Scientist: The starting design is a 70-residue minibinder against an acyl-CoA thioesterase from a Planctomycetota bacterium.

Target: MAGFVSTVRVRYAETDQMGVAHHGAYIPWLEEARIEWLRACGISYRDLERQGILMPVVEVAITYKRPLRFDDVAELVTSAEVLGPSRVRFSTEVRLQGEDMLRAEAQVTVAATTPEGRPTRLPPALSATAAQGPKQSG

Starting design: GNVRDYEAEARPERDADGSSTYYYRLKPGEPPTEAQARRALEEVKGVEDPVARSFFRGVLELMLRNAQRQ

Here is the predicted structure of the unmutated complex.
């Protein structure tokens, strides 16, 4: 099962006094990985909003295994699983670039909703692409 | 609204490898409003576990940004 690859470089602002990335810093990294995954499917949040579709996060789980430190380049590999007509779970594995050791793993569940908060259908492009993942090269 | 619409959990069975799991789930699955997210961010400052505090701040900052885009 191939995942979509994105990278982040750990910045000073994301680290504590010991040079270790804050646990909360992973959240923006995971968000960007999801955004890029969707963009590779041809889906942007801006276009979804024009169609009356919001994609709020409703659940986050992160397992922290080994720390990342200032200036590390992390490789984030993201895949998606459709959980139902309005819900998708993104799974991301976080590694130091060039290494096999898992540094963290995460699941983020997103629900498609109307602006009023009612469940709505996932974008068809997402549903059609989730099992294989988006193509990564152009 | 109550900031305790979420849970934090460390999984001790993984202590030997240094891993721990933290999670957040909306109850009843609705995203917070901007006002709710701001209140939750103030309350998270009182969380004593620094790892949990950092994790929840990250999640709630995401929720705040999302609410501001609406």
């Amino acid at each position: 099962m191939a995942g979509f690859v994105s990278t982040v470089r750990v910045r000073y602002a994301e680290t504590d006094q010991m040079g270790v990335a804050h646990h909360g810093a992973y959240i923006p990294w995971l968000e960007e990985a999801r955004i890029e995954w969707l963009r590779a499917c041809g889906i942007s949040y801006r276009d979804l909003e024009r169609q009356g579709i919001l994609m709020p996060v409703v659940e986050v789980a992160i397992t922290y295994k080994r720390p990342l430190r200032f200036d590390d380049v992390a490789e984030l590999v993201t895949s998606a699983e459709v959980l139902g007509p309005s819900r998708v779970r993104f799974s991301t594995e976080v590694r130091l670039q060039g290494e096999d050791m898992l540094r963290a793993e995460a699941q983020v569940t997103v629900a498609a909703t109307t602006p009023e908060g009612r469940p709505t259908r996932l974008p068809p492009a997402l549903s059609a692409t989730a099992a294989q993942g988006p193509k990564q090269s152009g | 609204g109550n900031v305790r619409d979420y849970e934090a959990e460390a999984r001790p069975e993984r202590d030997a490898d240094g891993s721990s799991t933290y999670y957040y789930r909306l109850k009843p699955g609705e995203p917070p409003t901007e006002a709710q997210a701001r209140r939750a961010l103030e309350e998270v400052k009182g969380v004593e576990d620094p790892v949990a505090r950092s994790f929840f701040r990250g999640v709630l900052e995401l929720m705040l940004r999302n609410a501001q885009r609406q």

How does it sit?

Colleague: None of these binders has been made or tested, so all structures and outcomes are predictions. The binder's second strand pairs with a target strand, forming backbone hydrogen bonds to Val58, Val60, Ile62 and Tyr64. Its second helix lays Phe55, Val59, Leu62 and Met63 on a hydrophobic patch around target Ile27, Val57 and Val60. Each step is compared with the parent, the best design so far.

Scientist: How should Tyr24→Phe, Val51→Leu and Phe55→Gln together rank against the start?

Colleague: Above it in predicted binding, so this becomes the parent. On the strand, Phe24 keeps the backbone bond to target Val60. On the helix, Leu51 still meets target His23, while Gln55 retains only target Tyr64. Binder Leu26 leaves target Val58, but Gly29 gains a backbone bond to target Arg87. No single mutation can take the credit.

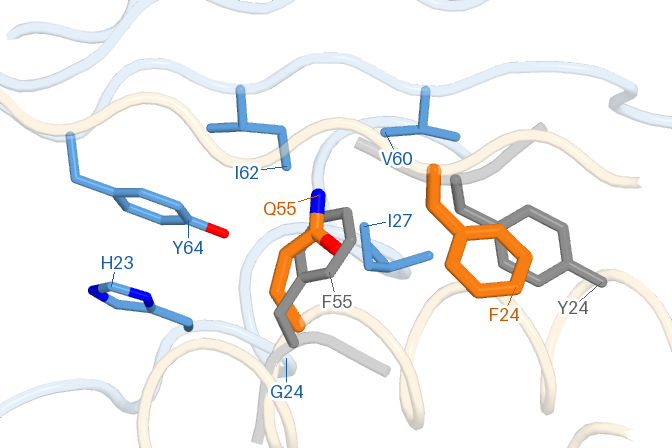
Phe55→Gln and Tyr24→Phe near target His23, Val60 and Tyr64, with old side chains gray, new ones orange and target residues blue. These views use one predicted model apiece and draw its polar contacts as dashes; the text goes by what most predictions agree on, which may be fewer bonds.

Scientist: Estimate whether Phe24→Arg improves, impairs or maintains binding.

Colleague: It likely impairs it severely. Phe24 pairs with target Val60, whereas the variant has no reliable pose. A charged side chain may be hard to accommodate on this hydrophobic surface.

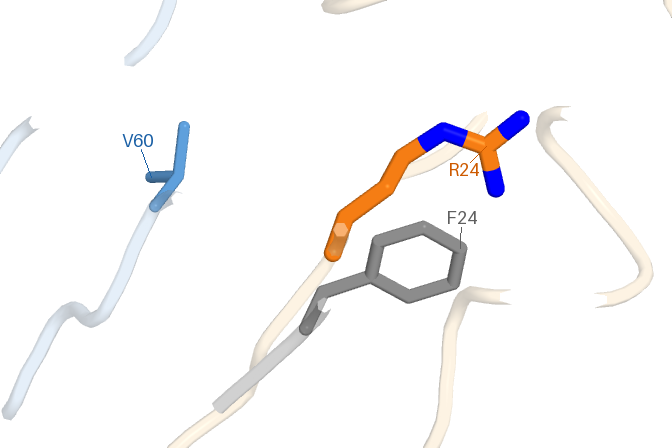
Phe24→Arg beside target Val60.

Scientist: Consider Phe24→Tyr. Does it raise, lower or preserve binding?

Colleague: It raises predicted binding and is kept. Tyr24 lies against target His23 and Tyr64, and its backbone partner changes from target Val60 to Ile62, a two-residue shift in strand pairing. Binder Asp15, Asp17 and Ser19 also gain polar contacts with target Arg66. A ring with a hydroxyl may suit its partly polar new neighbors.

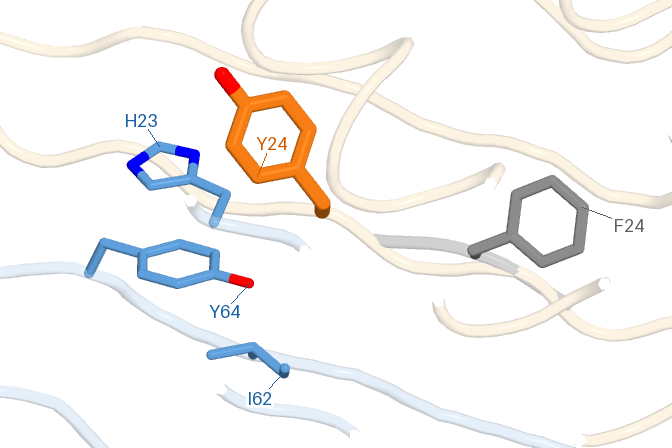
Phe24→Tyr with target His23, Ile62 and Tyr64, the old binder laid onto the new pose.

Scientist: Where does Gln55→Phe rank against the parent?

Colleague: Below it, by prediction, so Gln55 stays. The ring adds target Val60 and Ile62 to the Tyr64 contact, but the bonds to target Arg66 disappear. Binder Ser20 pairs with target Tyr64 as it does in the start, suggesting that the strand slips back.

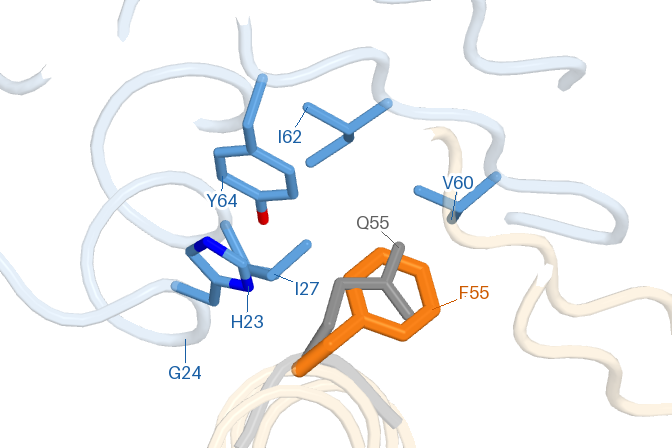
Gln55→Phe near target Val60, Ile62 and Tyr64.

Scientist: What is your estimate for Lys27→Asp with Gly29→Ile?

Colleague: They likely impair binding greatly. On the strand, Lys27 rests against target Glu59, while Asp27 finds no lasting partner, perhaps through charge repulsion. In the loop, Ile29 keeps the bond to target Arg87 and adds target Val58, though its branching could strain the turn. Either could be responsible.

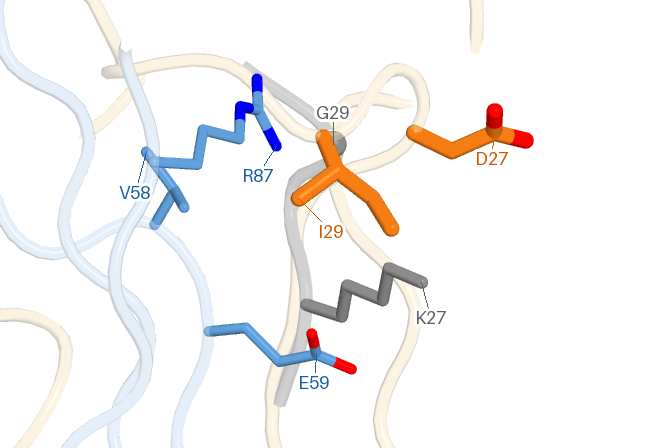
Gly29→Ile and Lys27→Asp with target Val58, Glu59 and Arg87.

Scientist: Does Tyr22→Gly raise, lower or preserve binding?

Colleague: It lowers predicted binding sharply. Tyr22 touches target His23 and pairs with the backbone of target Tyr64; with glycine, no dependable placement emerges. Losing the ring and loosening the strand may be more than this parent can absorb.

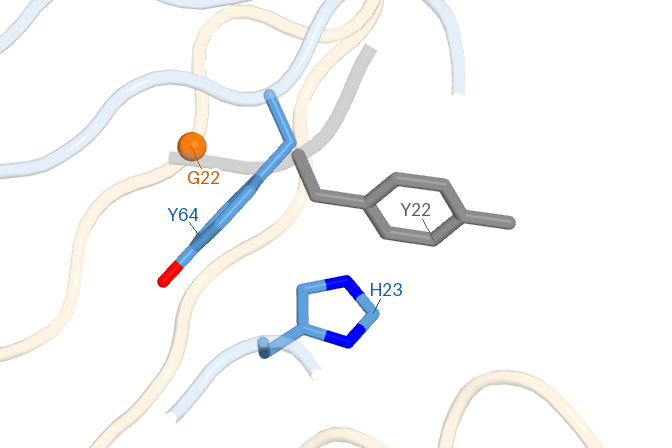
Tyr22→Gly beside target His23 and Tyr64.

Scientist: How should Glu30→Lys with Arg69→Met rank?

Colleague: Below the parent in modelled binding. Two salt bridges go, from loop residue Glu30 to target Arg87 and from helix residue Arg69 to target Glu49. Lys30 only grazes target Val58, and Met69 touches that glutamate without pairing its charge. Their separate costs are unknown.

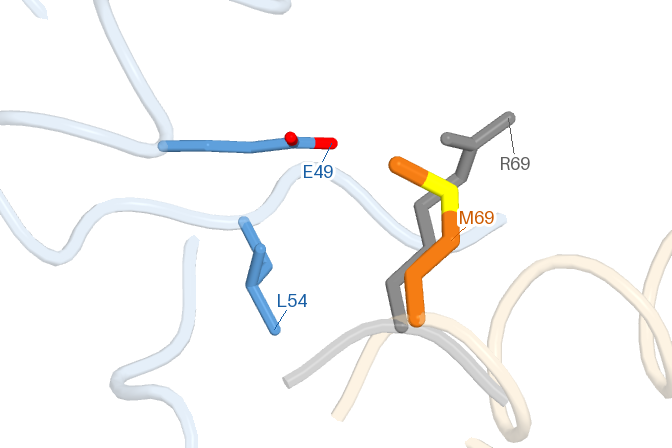
Arg69→Met near target Glu49 and Leu54.

Scientist: Would Gly29→Pro improve, impair or maintain binding?

Colleague: It likely impairs it badly, and the pose becomes uncertain. Gly29 bonds to target Arg87 through its backbone, and proline's rigid ring may forbid the loop shape that allows this.

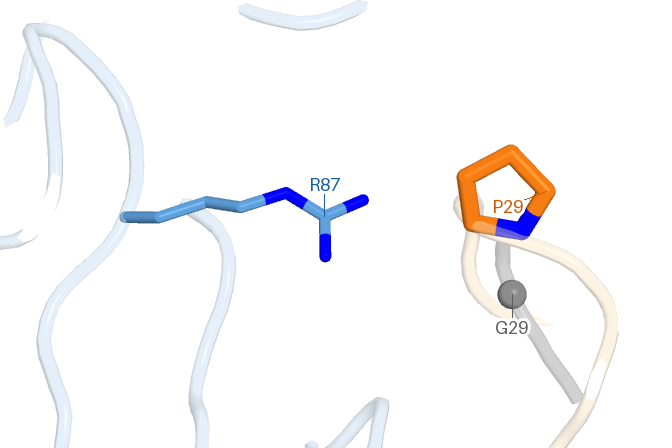
Gly29→Pro beside target Arg87.

Scientist: Consider Tyr22→Gly, Gln55→Phe and Met63→Ala together.

Colleague: They lower expected binding steeply, leaving no trustworthy pose. In the parent, Tyr22 and Gln55 both contact target Tyr64, and Met63 covers target Val57 and Val58. Alanine would cover less, but the other mutations each hurt this parent alone, so its share is unclear.

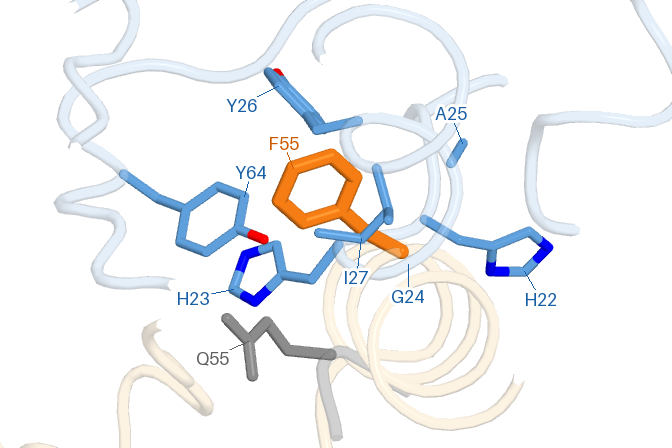
Gln55→Phe near target His23, Ile27 and Tyr64, the variant laid onto the earlier design's pose.

Scientist: Where does Val59→Ser rank?

Colleague: Far below the parent in the predictions. Val59 sits on target Ile27 and Val60, and the variant cannot be placed with confidence. A small polar side chain probably leaves that greasy patch poorly filled.

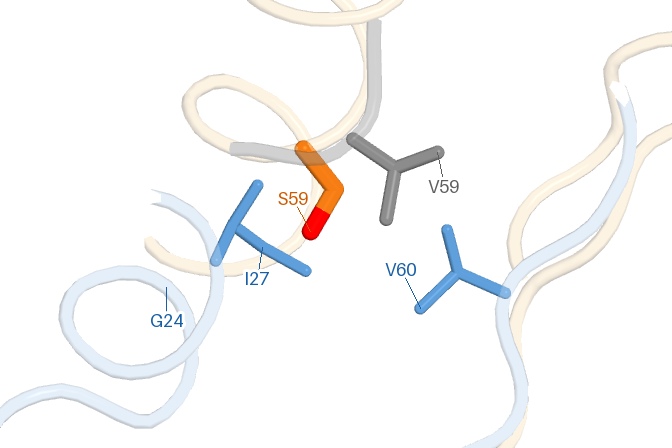
Val59→Ser near target Ile27 and Val60.

Scientist: Estimate the effect of Pro28→Phe.

Colleague: It likely improves binding, and it carries forward. At the strand's end, Pro28 merely leans on target Val58, while Phe28 forms a backbone hydrogen bond with it. Proline lacks an amide hydrogen, so the gain may owe more to the backbone than to the aromatic ring. Binder Arg25 also gains a salt bridge to target Glu59, and Pro31 reaches target Ala111.

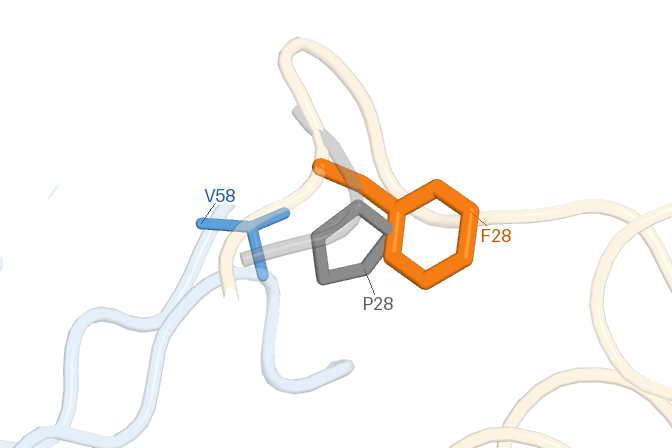
Pro28→Phe beside target Val58.

Scientist: Does Val59→Ile raise, lower or preserve binding?

Colleague: It is predicted to preserve it, and the parent keeps valine. Both side chains cover target Ile27 and Val60, so the extra carbon seems to fit without adding much.

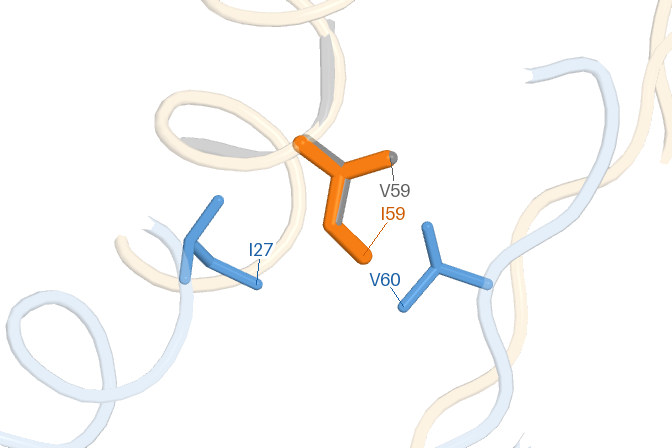
Val59→Ile with target Ile27 and Val60.

Scientist: How should Ser19→Phe with Gln55→Phe rank?

Colleague: Above the parent in predicted binding, and both are kept. On the strand, Phe19 lies against target Arg66, which serine only brushes. Phe55 gives up a hydrogen bond to target Tyr64 but nestles among target Ile27, Val60, Ile62 and Tyr64. Gln55→Phe hurts an earlier parent, so either Phe19 supplies the gain or a better anchored strand now lets Phe55 help.

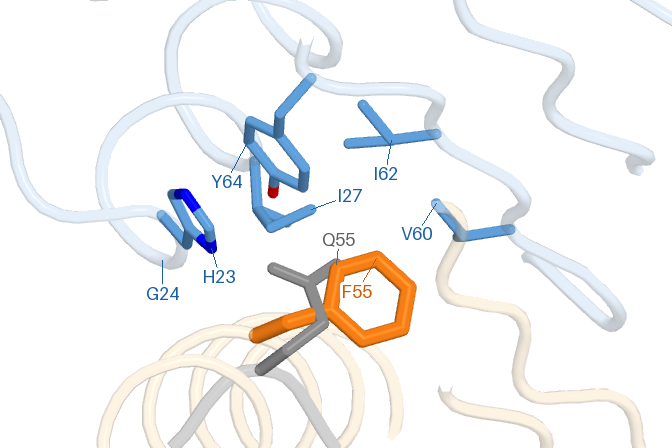
Gln55→Phe among target Ile27, Val60, Ile62 and Tyr64.

Scientist: On this parent, would Tyr22→Gly improve, impair or maintain binding?

Colleague: It likely maintains it, though tyrosine stays. Glycine loses target His23 but keeps the backbone bond to target Tyr64. The phenylalanines now at 19, 28 and 55 may secure the interface enough to tolerate a previously damaging loss.

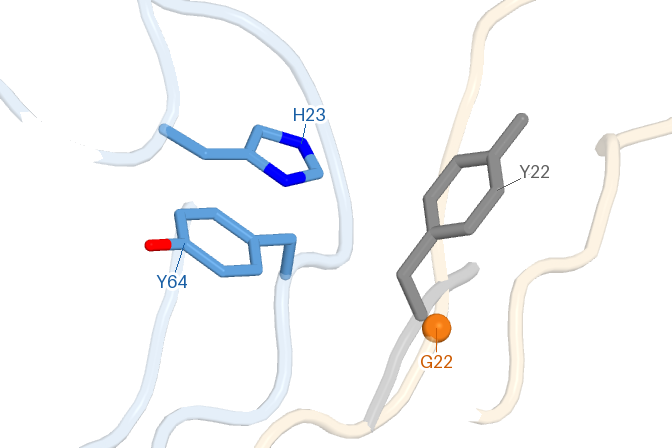
Tyr22→Gly with target His23 and Tyr64.

Scientist: Consider Arg25→Lys, Glu30→Leu and Arg69→Lys. What happens to binding?

Colleague: It is expected to hold, and the parent is unchanged. Lys25 stays on target Ala61 without the salt bridge to target Glu59, and Leu30 loses the bridge to target Arg87. Lys69 keeps the one to target Glu49. The two lost bridges appear dispensable here.

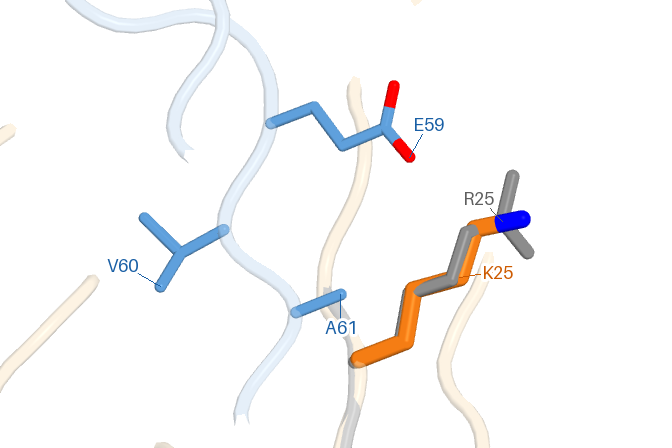
Arg25→Lys near target Glu59 and Ala61.

Scientist: Where does Lys27→Gln with Pro31→Asp rank?

Colleague: Below the parent, as modelled. Gln27 still touches target Glu59. In the loop, Pro31 fits against target Pro56, Val58 and Ala111, while Asp31 keeps only the first, and binder Asn66 loses its bond to the backbone of target Val57. Charge in that nonpolar niche is a plausible cause, though neither mutation is isolated.

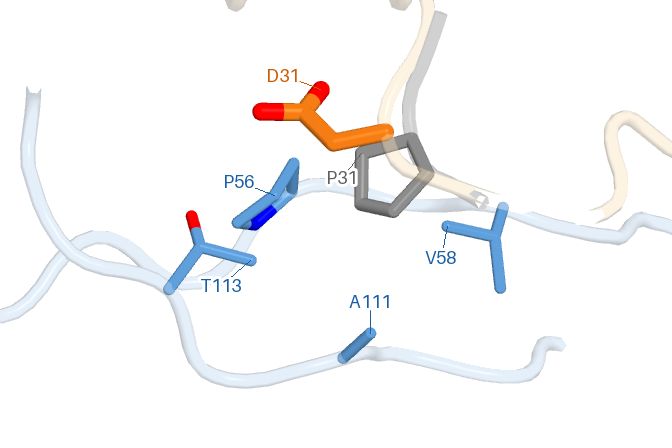
Pro31→Asp near target Pro56, Val58 and Ala111.

Scientist: Estimate what Leu62→Glu does.

Colleague: It likely maintains binding and is not adopted. From the helix, Glu62 still touches target Ile27 and Glu31 but loses target Val57. A new salt bridge to target Arg34 may offset both that loss and the like charge of target Glu31.

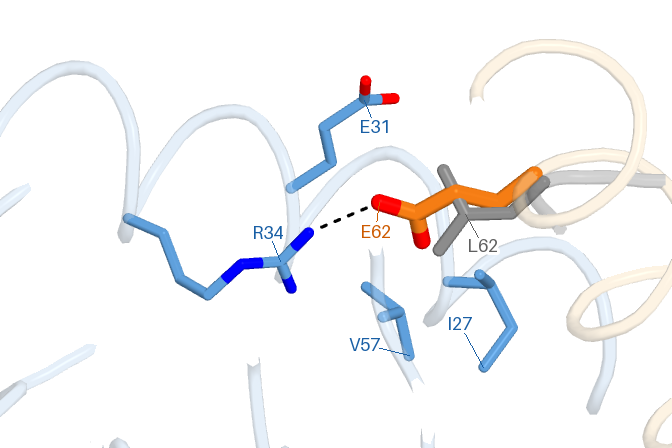
Leu62→Glu with target Ile27, Glu31, Arg34 and Val57.

Scientist: Which design ranks highest overall?

Colleague: The one differing from the start by Ser19→Phe, Pro28→Phe and Val51→Leu. Its predicted binding is far better, with a confidently modelled interface.

Final design: GNVRDYEAEARPERDADGFSTYYYRLKFGEPPTEAQARRALEEVKGVEDPLARSFFRGVLELMLRNAQRQ

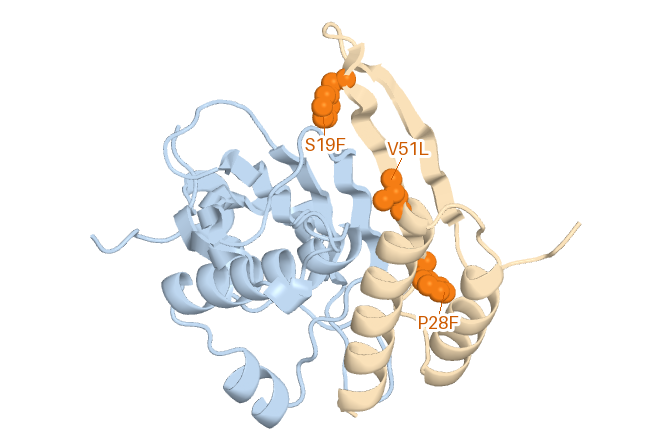
The final complex, with the target pale blue, the binder pale orange and side chains that differ from the start as orange spheres.

Scientist: What does this target want from a binder?

Colleague: The predictions favor a strand whose positions 22, 24, 26 and 28 pair with target Tyr64, Ile62, Val60 and Val58, with tyrosine at 24 and a backbone free to hydrogen bond at 28. In the following loop, they favor keeping Gly29 and Pro31. On the helix, they favor valine or isoleucine at 59, and Phe55 when Phe19 and Phe28 accompany it. At the edges, the best design sets acids near target Arg66 and a positive charge near target Glu49, while binder positions 25, 30 and 62 tolerate some change.

They disfavor arginine at 24, proline at 28 or 29 and serine at 59, and less certainly aspartate at 27 or 31. Mutations at 22 and 55 depend on the rest of the interface and need judging afresh in each parent.